Redesigning a nanobody against a DUF732 protein

The target is a DUF732 domain-containing protein from Intrasporangiaceae: MALGAATALFALVTLSACSSTDEPSATTEQKQSADANAPQSASADRREQFLPLLRKYHDQLTWPPGRDVTPDEMWQGIAPNSGQVVLDDTAAQGEVGFRNLCAWALTAIDTVKAAKDTADVRKGLLQSQKLMPGGEAFSQAMADELVLDNIEKTQQFVAANKCDDSS

The starting nanobody, numbered sequentially along its chain: QVKLEESGGGLVQAGRSLRLSCAASEHLSSFFLVGWFRQAPGKERESVAVIYNGEIDISYADSVKGRFTISRDNAKKTLYLQMNSLKPEDTAVYYCAAFDTKYVASWSWGQGTQVTVSS

This is the structural model for those sequences.
């Protein structure tokens, strides 16, 4: 695991392609953009690398109405610290699965408080397990309590993980 | 990245006990999940025991229920696995892992400690 995805070839490969786009190459843009935007340019490269992975896993799950967290929104939350973490396939699985679980947990609370049927939200909570190995019993426990309109474990999950934190 | 380091593995006769420890660089209560996983030769890594944030839910693999106990000491930033009544089929590399949600929601893994149970 420490040897990671060493497909660092990734780094050397595509950048050299500086794609012969037809830009007015003589401008100072490249020189000054590179210097002034070095962190942003590295972040843009990481975004280009990671966003397809987020999309891949996002599209495998069903999202609650009104709480779809798009790959772009996920990236916006990750971007400020993207240079401090490994952004590989496993990270995309975890991120998508966790955001999906949060979205369904919040929706489940709304559903119980509105006295509505919980079948769809219970299914959504269980679907998140596909991307969160090791989380199966927890997702099941939340889904099970909803059968009796109990939201205690679900509320604890949302609070502990700040699923509803828009700050 | 959080750092996790396992210790306590070794060679032990069937029927005996071992206690694994995992030292973490951060308080264990800051993770959504912390747990022990194992990988036997030729097999996929499997969860052994997991504690979920809030301590309401502890999950054990069916094969270890009643024999293994997971626990944590938040003040010492240490996760434990007490393994009693060991069987040869418990032979594996045991990994400590945490699911960190601070920057990107993903697993952090220790380097593993070998447990070998002789017949």
């Amino acid at each position: 695991m420490a040897l990671g995805a060493a497909t660092a070839l990734f780094a050397l490969v595509t950048l050299s392609a500086c794609s012969s786009t037809d830009e007015p190459s003589a401008t100072t843009e490249q020189k000054q953009s590179a210097d002034a935007n070095a962190p942003q340019s590295a972040s843009a490269d990481r975004r280009e690398q990671f966003l397809p992975l987020l999309r891949k896993y996002h599209d495998q799950l069903t999202w609650p109405p009104g709480r779809d967290v798009t790959p772009d929104e996920m990236w916006q939350g990750i971007a400020p610290n993207s240079g401090q973490v490994v952004l590989d396939d496993t990270a995309a699985q975890g991120e998508v699965g966790f955001r999906n679980l949060c979205a369904w947990a919040l929706t489940a609370i709304d559903t119980v408080k509105a006295a509505k049927d919980t079948a769809d939200v219970r299914k959504g909570l269980l679907q998140s397990q596909k991307l969160m190995p090791g989380g199966e019993a927890f997702s099941q426990a939340m889904a099970d309590e909803l059968v009796l309109d109990n939201i205690e474990k679900t509320q604890q999950f949302v609070a502990a993980n700040k699923c509803d934190d828009s700050s | 990245q959080v750092k996790l380091e396992e210790s306590g593995g070794g060679l032990v006769q069937a029927g005996r006990s071992l206690r694994l420890s995992c030292a973490a660089s951060e308080h264990l209560s800051s993770f959504f999940l912390v747990g022990w996983f194992r990988q036997a030769p030729g097999k996929e890594r499997e969860s052994v025991a997991v504690i979920y944030n809030g301590e309401i839910d502890i999950s054990y693999a069916d094969s270890v229920k009643g024999r293994f106990t997971i626990s944590r000491d938040n003040a010492k930033k240490t996760l434990y696995l007490q393994m009693n009544s060991l069987k040869p089929e418990d032979t594996a590399v045991y990994y400590c892992a945490a699911f960190d949600t601070k920057y990107v929601a993903s697993w952090s893994w220790g380097q593993g400690t070998q447990v070998t149970v002789s017949s």

Every structure and outcome here is a model's prediction, not a laboratory measurement.

The first mutant changes the binder's aspartate 57 to serine in CDR2 and threonine 101 to proline in CDR3. Asp57 forms a salt bridge with target Lys153, and Thr101 rests on target Phe98. Relative to the starting design, predicted binding deteriorates. The binder shifts, and Pro101 still meets Phe98, but the salt bridge is gone, which may contribute. The starting design remains the incumbent, the best so far and the base for the next mutant.

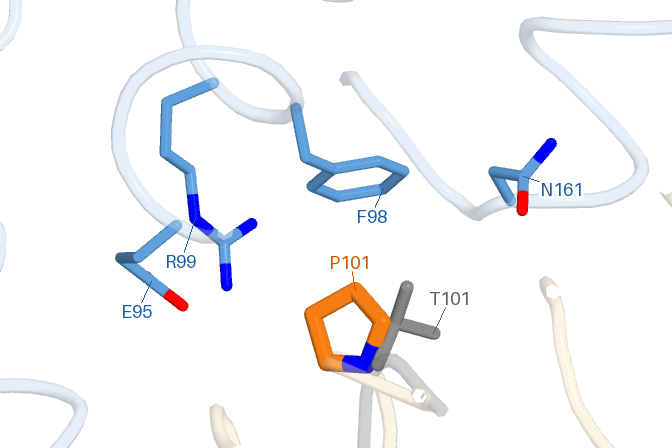
Threonine 101 to proline near target Phe98, with the old side chain gray, the new one orange and target residues blue. Throughout, dashed lines are the polar contacts of just the one model drawn; a bond that most other predictions lack is treated as absent in the text.

Next come aspartate 57 to glycine and, in CDR3, phenylalanine 99 to tyrosine and tyrosine 103 to tryptophan. Asp57 pairs with target Lys153, Phe99 touches target Gly94, Phe98 and Met132, and Tyr103 meets target Asn81 and Val85. Modeling suggests that the binder loses affinity. Tyr99 hydrogen bonds to the Gly94 backbone, apparently too little to offset the lost contacts with Lys153, Met132 and Val85.

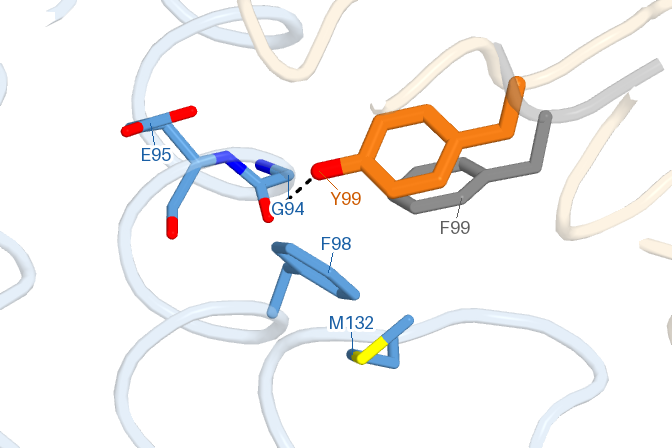
Phenylalanine 99 to tyrosine, with target Gly94, Phe98 and Met132.

Another mutant pairs phenylalanine 32 to tyrosine, in CDR1, with phenylalanine 99 to tyrosine. Phe32 touches target Phe138, Phe157 and Asn161, while Phe99 sits against target Gly94, Phe98 and Met132. In silico this looks like an upgrade, and it becomes the incumbent. In a shifted pose, Tyr32 reaches Phe98 and Met132, Tyr99 moves to target Pro133, and binder Asn53 hydrogen bonds to target Ala160 and Asn161. These contacts may explain the gain, but neither substitution can be credited alone.

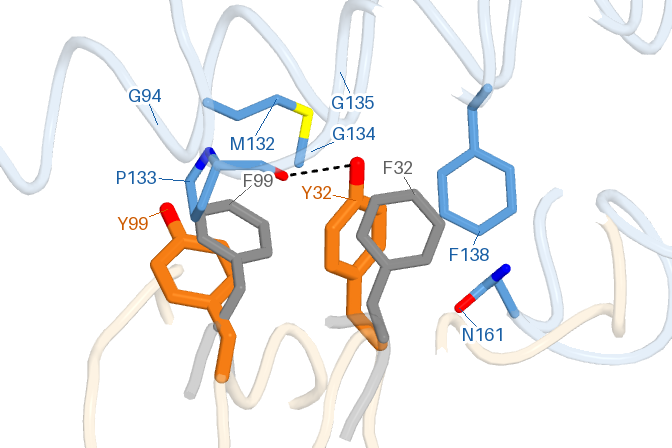
Phenylalanines 32 and 99 to tyrosine, with target Met132, Pro133 and Phe138.

Now tyrosine 52 to aspartate, in CDR2, joins aspartate 57 to serine and tyrosine 99 to phenylalanine. Tyr52 touches target Gly134 and Phe138, Asp57 has no stable partner in this pose, and Tyr99 meets target Pro133. According to the model, the trio likely enhances binding, so it is carried forward. The pose shifts again: Asp52 contacts Phe138, Ser57 grazes it, and Phe99 regains target Gly94, Phe98 and Met132. Restored hydrophobic packing and less bulk at 52 could both help.

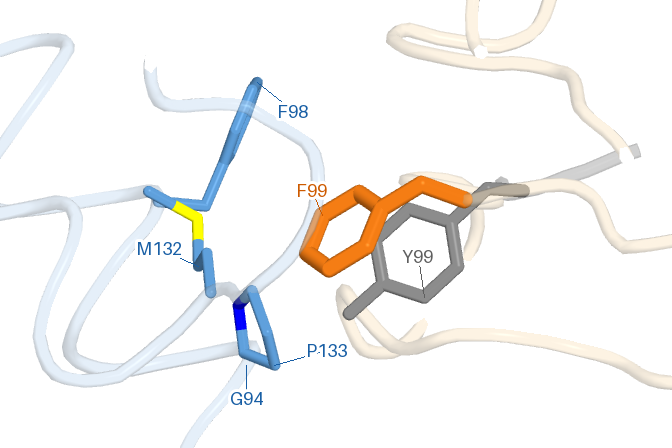
Tyrosine 99 to phenylalanine, with target Gly94, Phe98, Met132 and Pro133.

Valine 104 to lysine alters a CDR3 residue lying against target Val85 and Glu95. Carrying it, the nanobody is predicted to bind far more weakly than the incumbent. Lys104 keeps only Val85 and forms no salt bridge with Glu95. A long, charged side chain probably suits this largely hydrophobic spot poorly, even with an acid nearby.

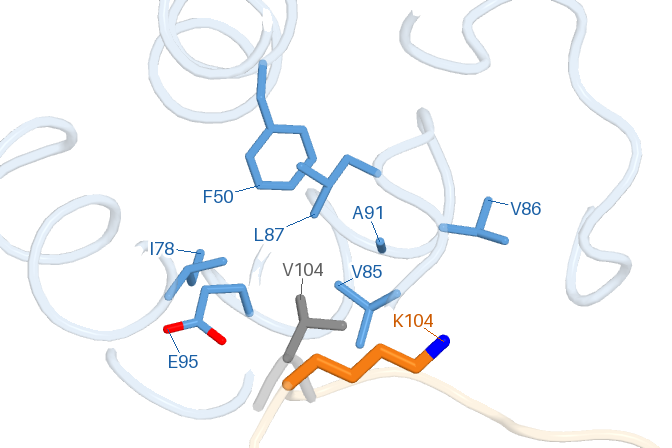
Valine 104 to lysine, with target Ile78, Val85 and Glu95.

Asparagine 53 to proline replaces a CDR2 residue that hydrogen bonds to target Asn161. With proline present, the binder's hold is expected to stay about the same, and the incumbent stands. Pro53 makes no lasting contact, suggesting that the bond adds little.

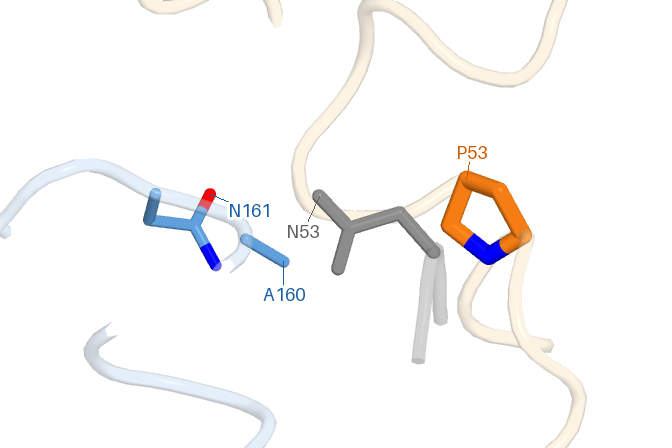
Asparagine 53 to proline, with target Ala160 and Asn161.

Aspartate 52 to phenylalanine changes a residue touching target Phe138. Against the incumbent, computed binding deteriorates sharply. Phe52 lies on target Gly134 and Gly135 instead, the binder shifts, and its Tyr32, Ile56 and Val104 all lose contacts. The ring seems to fit only at the expense of packing elsewhere.

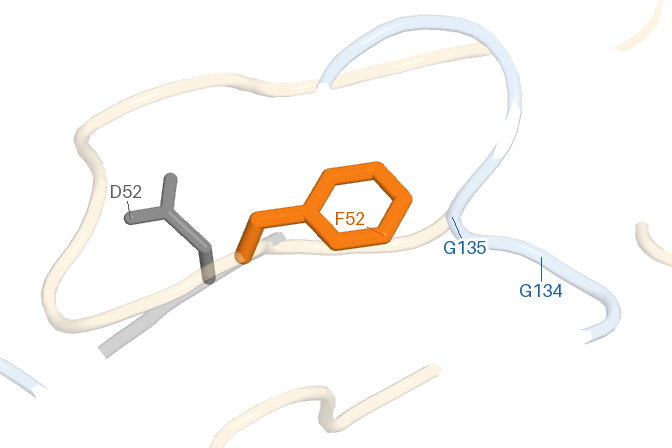
Aspartate 52 to phenylalanine near target Gly134 and Gly135, with the old binder laid onto the new pose.

The next mutant combines tyrosine 32 to asparagine with phenylalanine 99 to isoleucine. Tyr32 touches target Phe98, Leu101, Phe157 and Asn161, and Phe99 touches target Gly94, Phe98 and Met132. Modeling suggests a large loss of affinity. Asn32 only hydrogen bonds to Asn161, and Ile99 just brushes Met132. Removing both rings probably leaves the hydrophobic surface around Phe98 poorly covered.

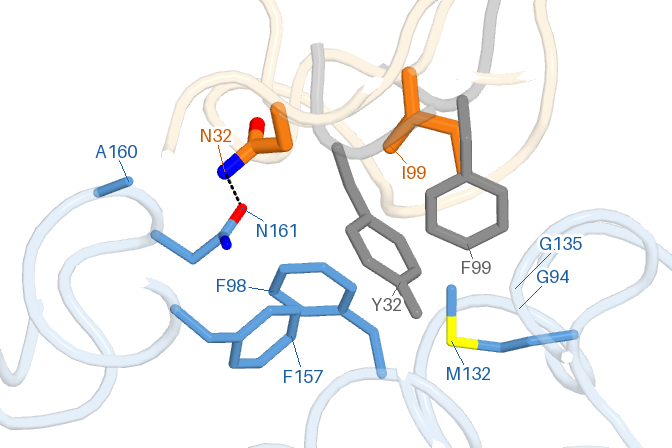
Tyrosine 32 to asparagine and phenylalanine 99 to isoleucine, with target Phe98, Met132 and Asn161.

Leucine 33 to phenylalanine enlarges a CDR1 residue resting on target Gly135. In silico it looks like a major downgrade. Phe33 keeps Gly135 and adds target Phe138, so the contacts do not explain the loss.

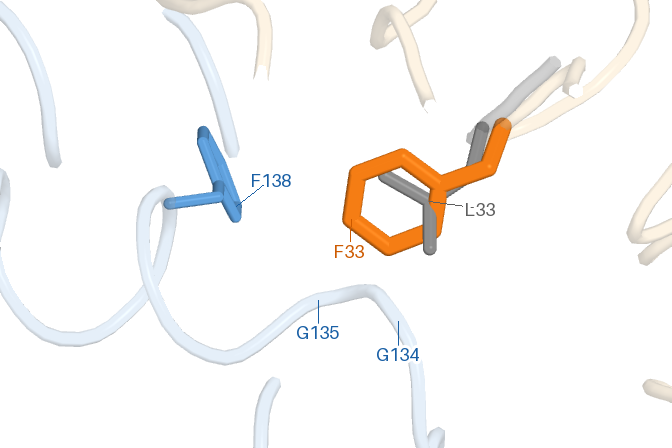
Leucine 33 to phenylalanine, with target Gly135 and Phe138.

Aspartate 52 to leucine comes with valine 104 to glycine. Asp52 touches target Phe138, and Val104 touches target Val85 and Glu95. From what the model says, the pair likely diminishes binding greatly. No reliable pose emerges, so contacts cannot be read, though both positions have already proved sensitive on their own.

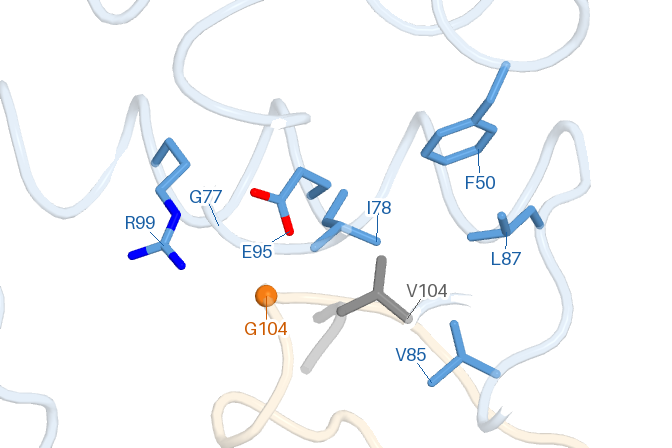
Valine 104 to glycine, with target Ile78, Val85 and Glu95.

Leucine 33 to arginine and tyrosine 103 to serine follow. Leu33 meets target Gly135, and Tyr103 meets target Asn81 and Val85. Carrying both, the nanobody is predicted to be a much weaker binder. The model cannot place it with confidence, and the added charge, the missing ring or both could be responsible.

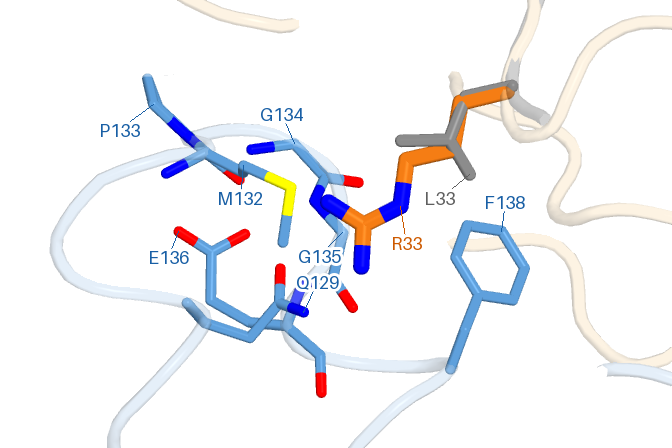
Leucine 33 to arginine near target Gly135 and Phe138, with the mutant laid onto the earlier design's pose.

Tyrosine 32 to leucine is paired with lysine 102 to arginine in CDR3. Tyr32 contacts target Phe98, Leu101, Phe157 and Asn161, while Lys102 has no regular partner. With these substitutions, the binder's hold is expected to loosen. Leu32 gains target Phe138 but misses Leu101 and Asn161, and Arg102 stays unengaged. Leucine's shorter reach is a plausible cause.

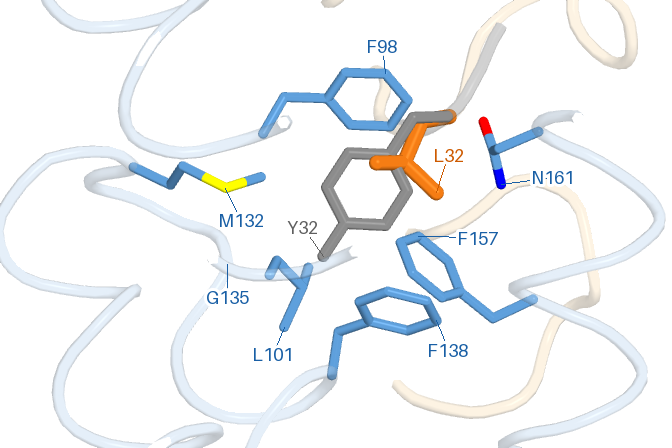
Tyrosine 32 to leucine, with target Phe98, Leu101 and Phe157.

Serine 106 to arginine changes a CDR3 residue that touches target Ala91. Relative to the incumbent, predicted binding improves, and Arg106 is carried forward. It forms a salt bridge with target Asp88, hydrogen bonds to the backbone of target Val86, and lies along target Thr90 and Ala91. Its length and positive charge probably let it engage partners beyond serine's reach.

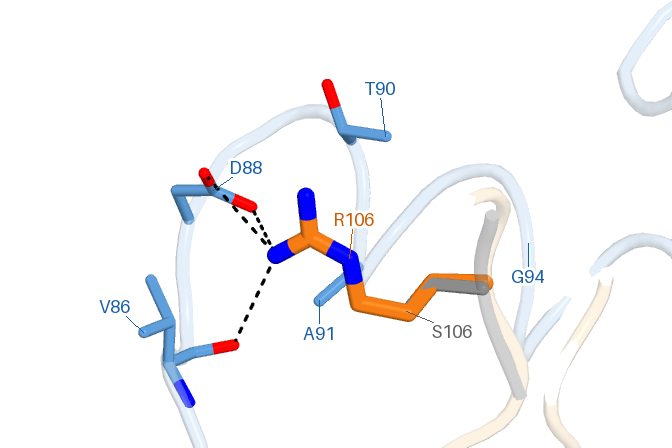
Serine 106 to arginine, with target Val86, Asp88, Thr90 and Ala91.

Isoleucine 56 to serine shrinks a CDR2 residue that grazes target Gln156. Modeling suggests that the binder roughly retains its affinity, and the incumbent stays. Ser56 has no persistent contact, consistent with a peripheral position.

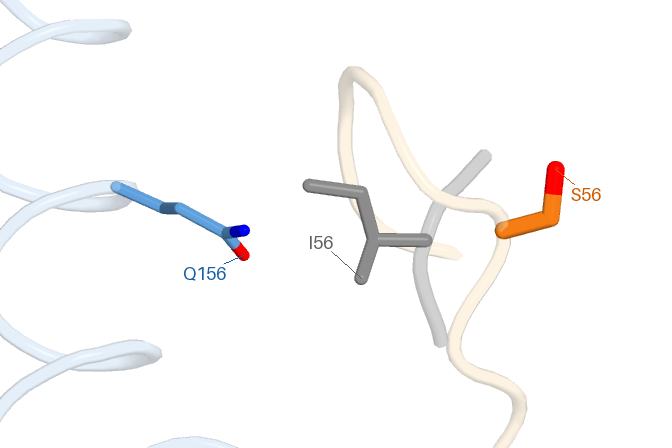
Isoleucine 56 to serine, with target Gln156.

Serine 59 to glycine, in CDR2, accompanies tyrosine 103 to valine. Ser59 touches target Phe138, and Tyr103 touches target Asn81, Gln84 and Val85. In silico this looks like a wash, and neither is kept. Gly59 skims target Ala137, while Val103 still meets Asn81 and Val85, so a ring may be unnecessary there.

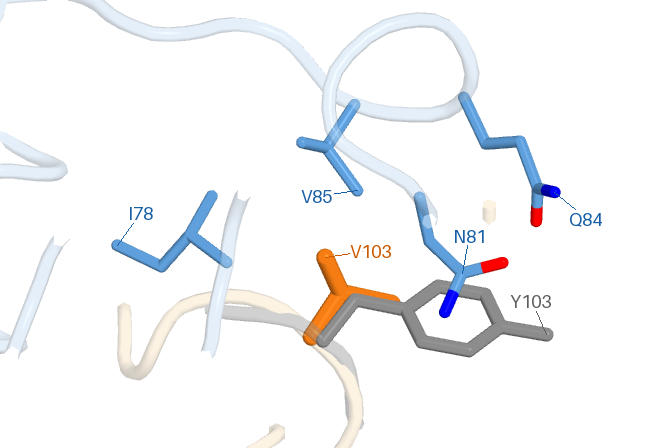
Tyrosine 103 to valine, with target Asn81, Gln84 and Val85.

Valine 104 to methionine lengthens a side chain now nestled among target Ile78, Val85, Leu87, Ala91 and Glu95. The model indicates that this likely diminishes binding. Met104 keeps those neighbors and adds target Phe50, but binder Arg106 loses target Thr90, and the binder's framework Phe37 loses target Gly134. The extra length may disturb how the rest sits.

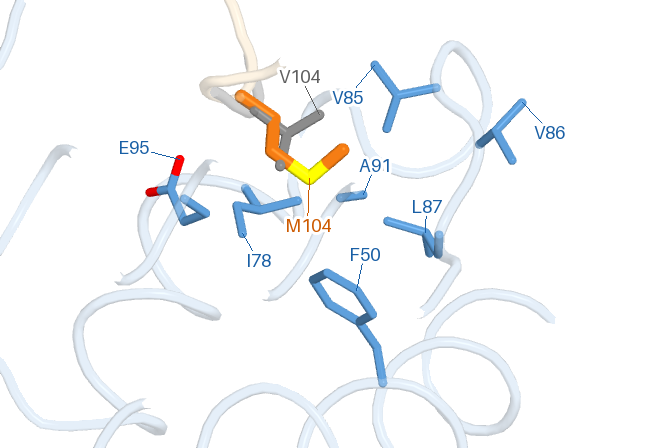
Valine 104 to methionine, with target Phe50, Ile78, Val85 and Leu87.

Phenylalanine 31 to tyrosine, in CDR1, comes with tyrosine 32 to phenylalanine and valine 104 to leucine. Phe31 has no stable contact, Tyr32 lies on the patch around target Phe98 and Phe157, and Val104 fills the pocket by target Ile78 and Leu87. Carrying these, the nanobody is predicted to bind more weakly. Tyr31 stays unengaged and Phe32 keeps tyrosine's partners, while Leu104 trades Leu87 for target Phe50. Bulk at 104 may again matter, though this mutant does not isolate it.

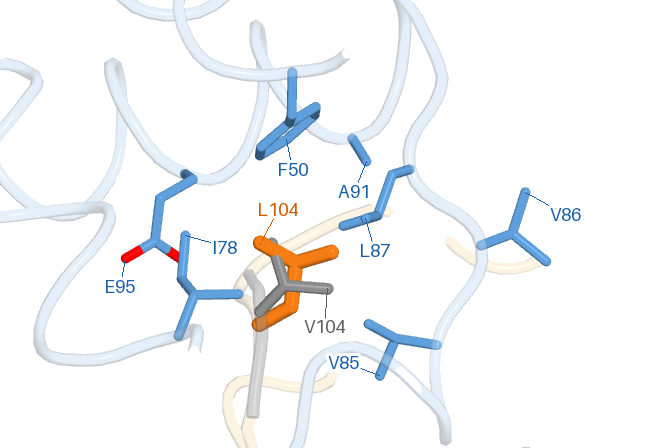
Valine 104 to leucine, with target Phe50, Ile78 and Leu87.

Aspartate 52 to tryptophan is combined with asparagine 53 to lysine. Asp52 touches target Phe138, and Asn53 hydrogen bonds to target Asn161. With both substitutions present, the binder's hold is expected to loosen greatly. Trp52 reaches Phe138 and target Phe157, but binder Val50 and Ser59 lose Phe138, and Lys53 merely brushes target Ala160. Crowding at 52 is a reasonable inference, since losing the Asn53 bond was tolerated earlier.

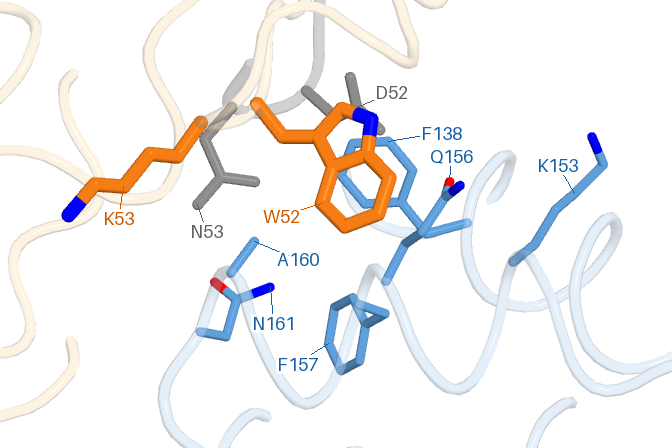
Aspartate 52 to tryptophan and asparagine 53 to lysine, with target Phe138, Phe157 and Asn161.

The best design carries phenylalanine 32 to tyrosine, tyrosine 52 to aspartate, aspartate 57 to serine and serine 106 to arginine. Its interface is modeled with confidence, and it is predicted to bind far better than the start.

Its sequence: QVKLEESGGGLVQAGRSLRLSCAASEHLSSFYLVGWFRQAPGKERESVAVIDNGEISISYADSVKGRFTISRDNAKKTLYLQMNSLKPEDTAVYYCAAFDTKYVARWSWGQGTQVTVSS

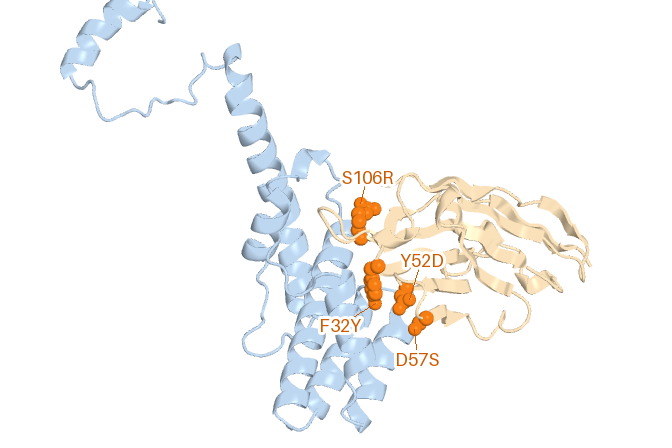
The final complex, with the target pale blue, the binder pale orange and the side chains that differ from the start as orange spheres.

The predictions favor a binder with aromatic rings at 32 and 99, here tyrosine and phenylalanine, covering the hydrophobic surface around target Phe98. They favor a compact valine at 104 in the pocket lined by target Ile78, Val85 and Leu87, and arginine at 106 to reach target Asp88. Near target Phe138, they prefer a small aspartate at binder position 52 and leucine at 33. Binder positions 53, 56, 59 and 103 appear more forgiving. The predictions argue against large rings at 33 or 52, nonaromatic replacements at 32 and 99, and lengthening, charging or removing the side chain at 104, even where a substitution adds contacts.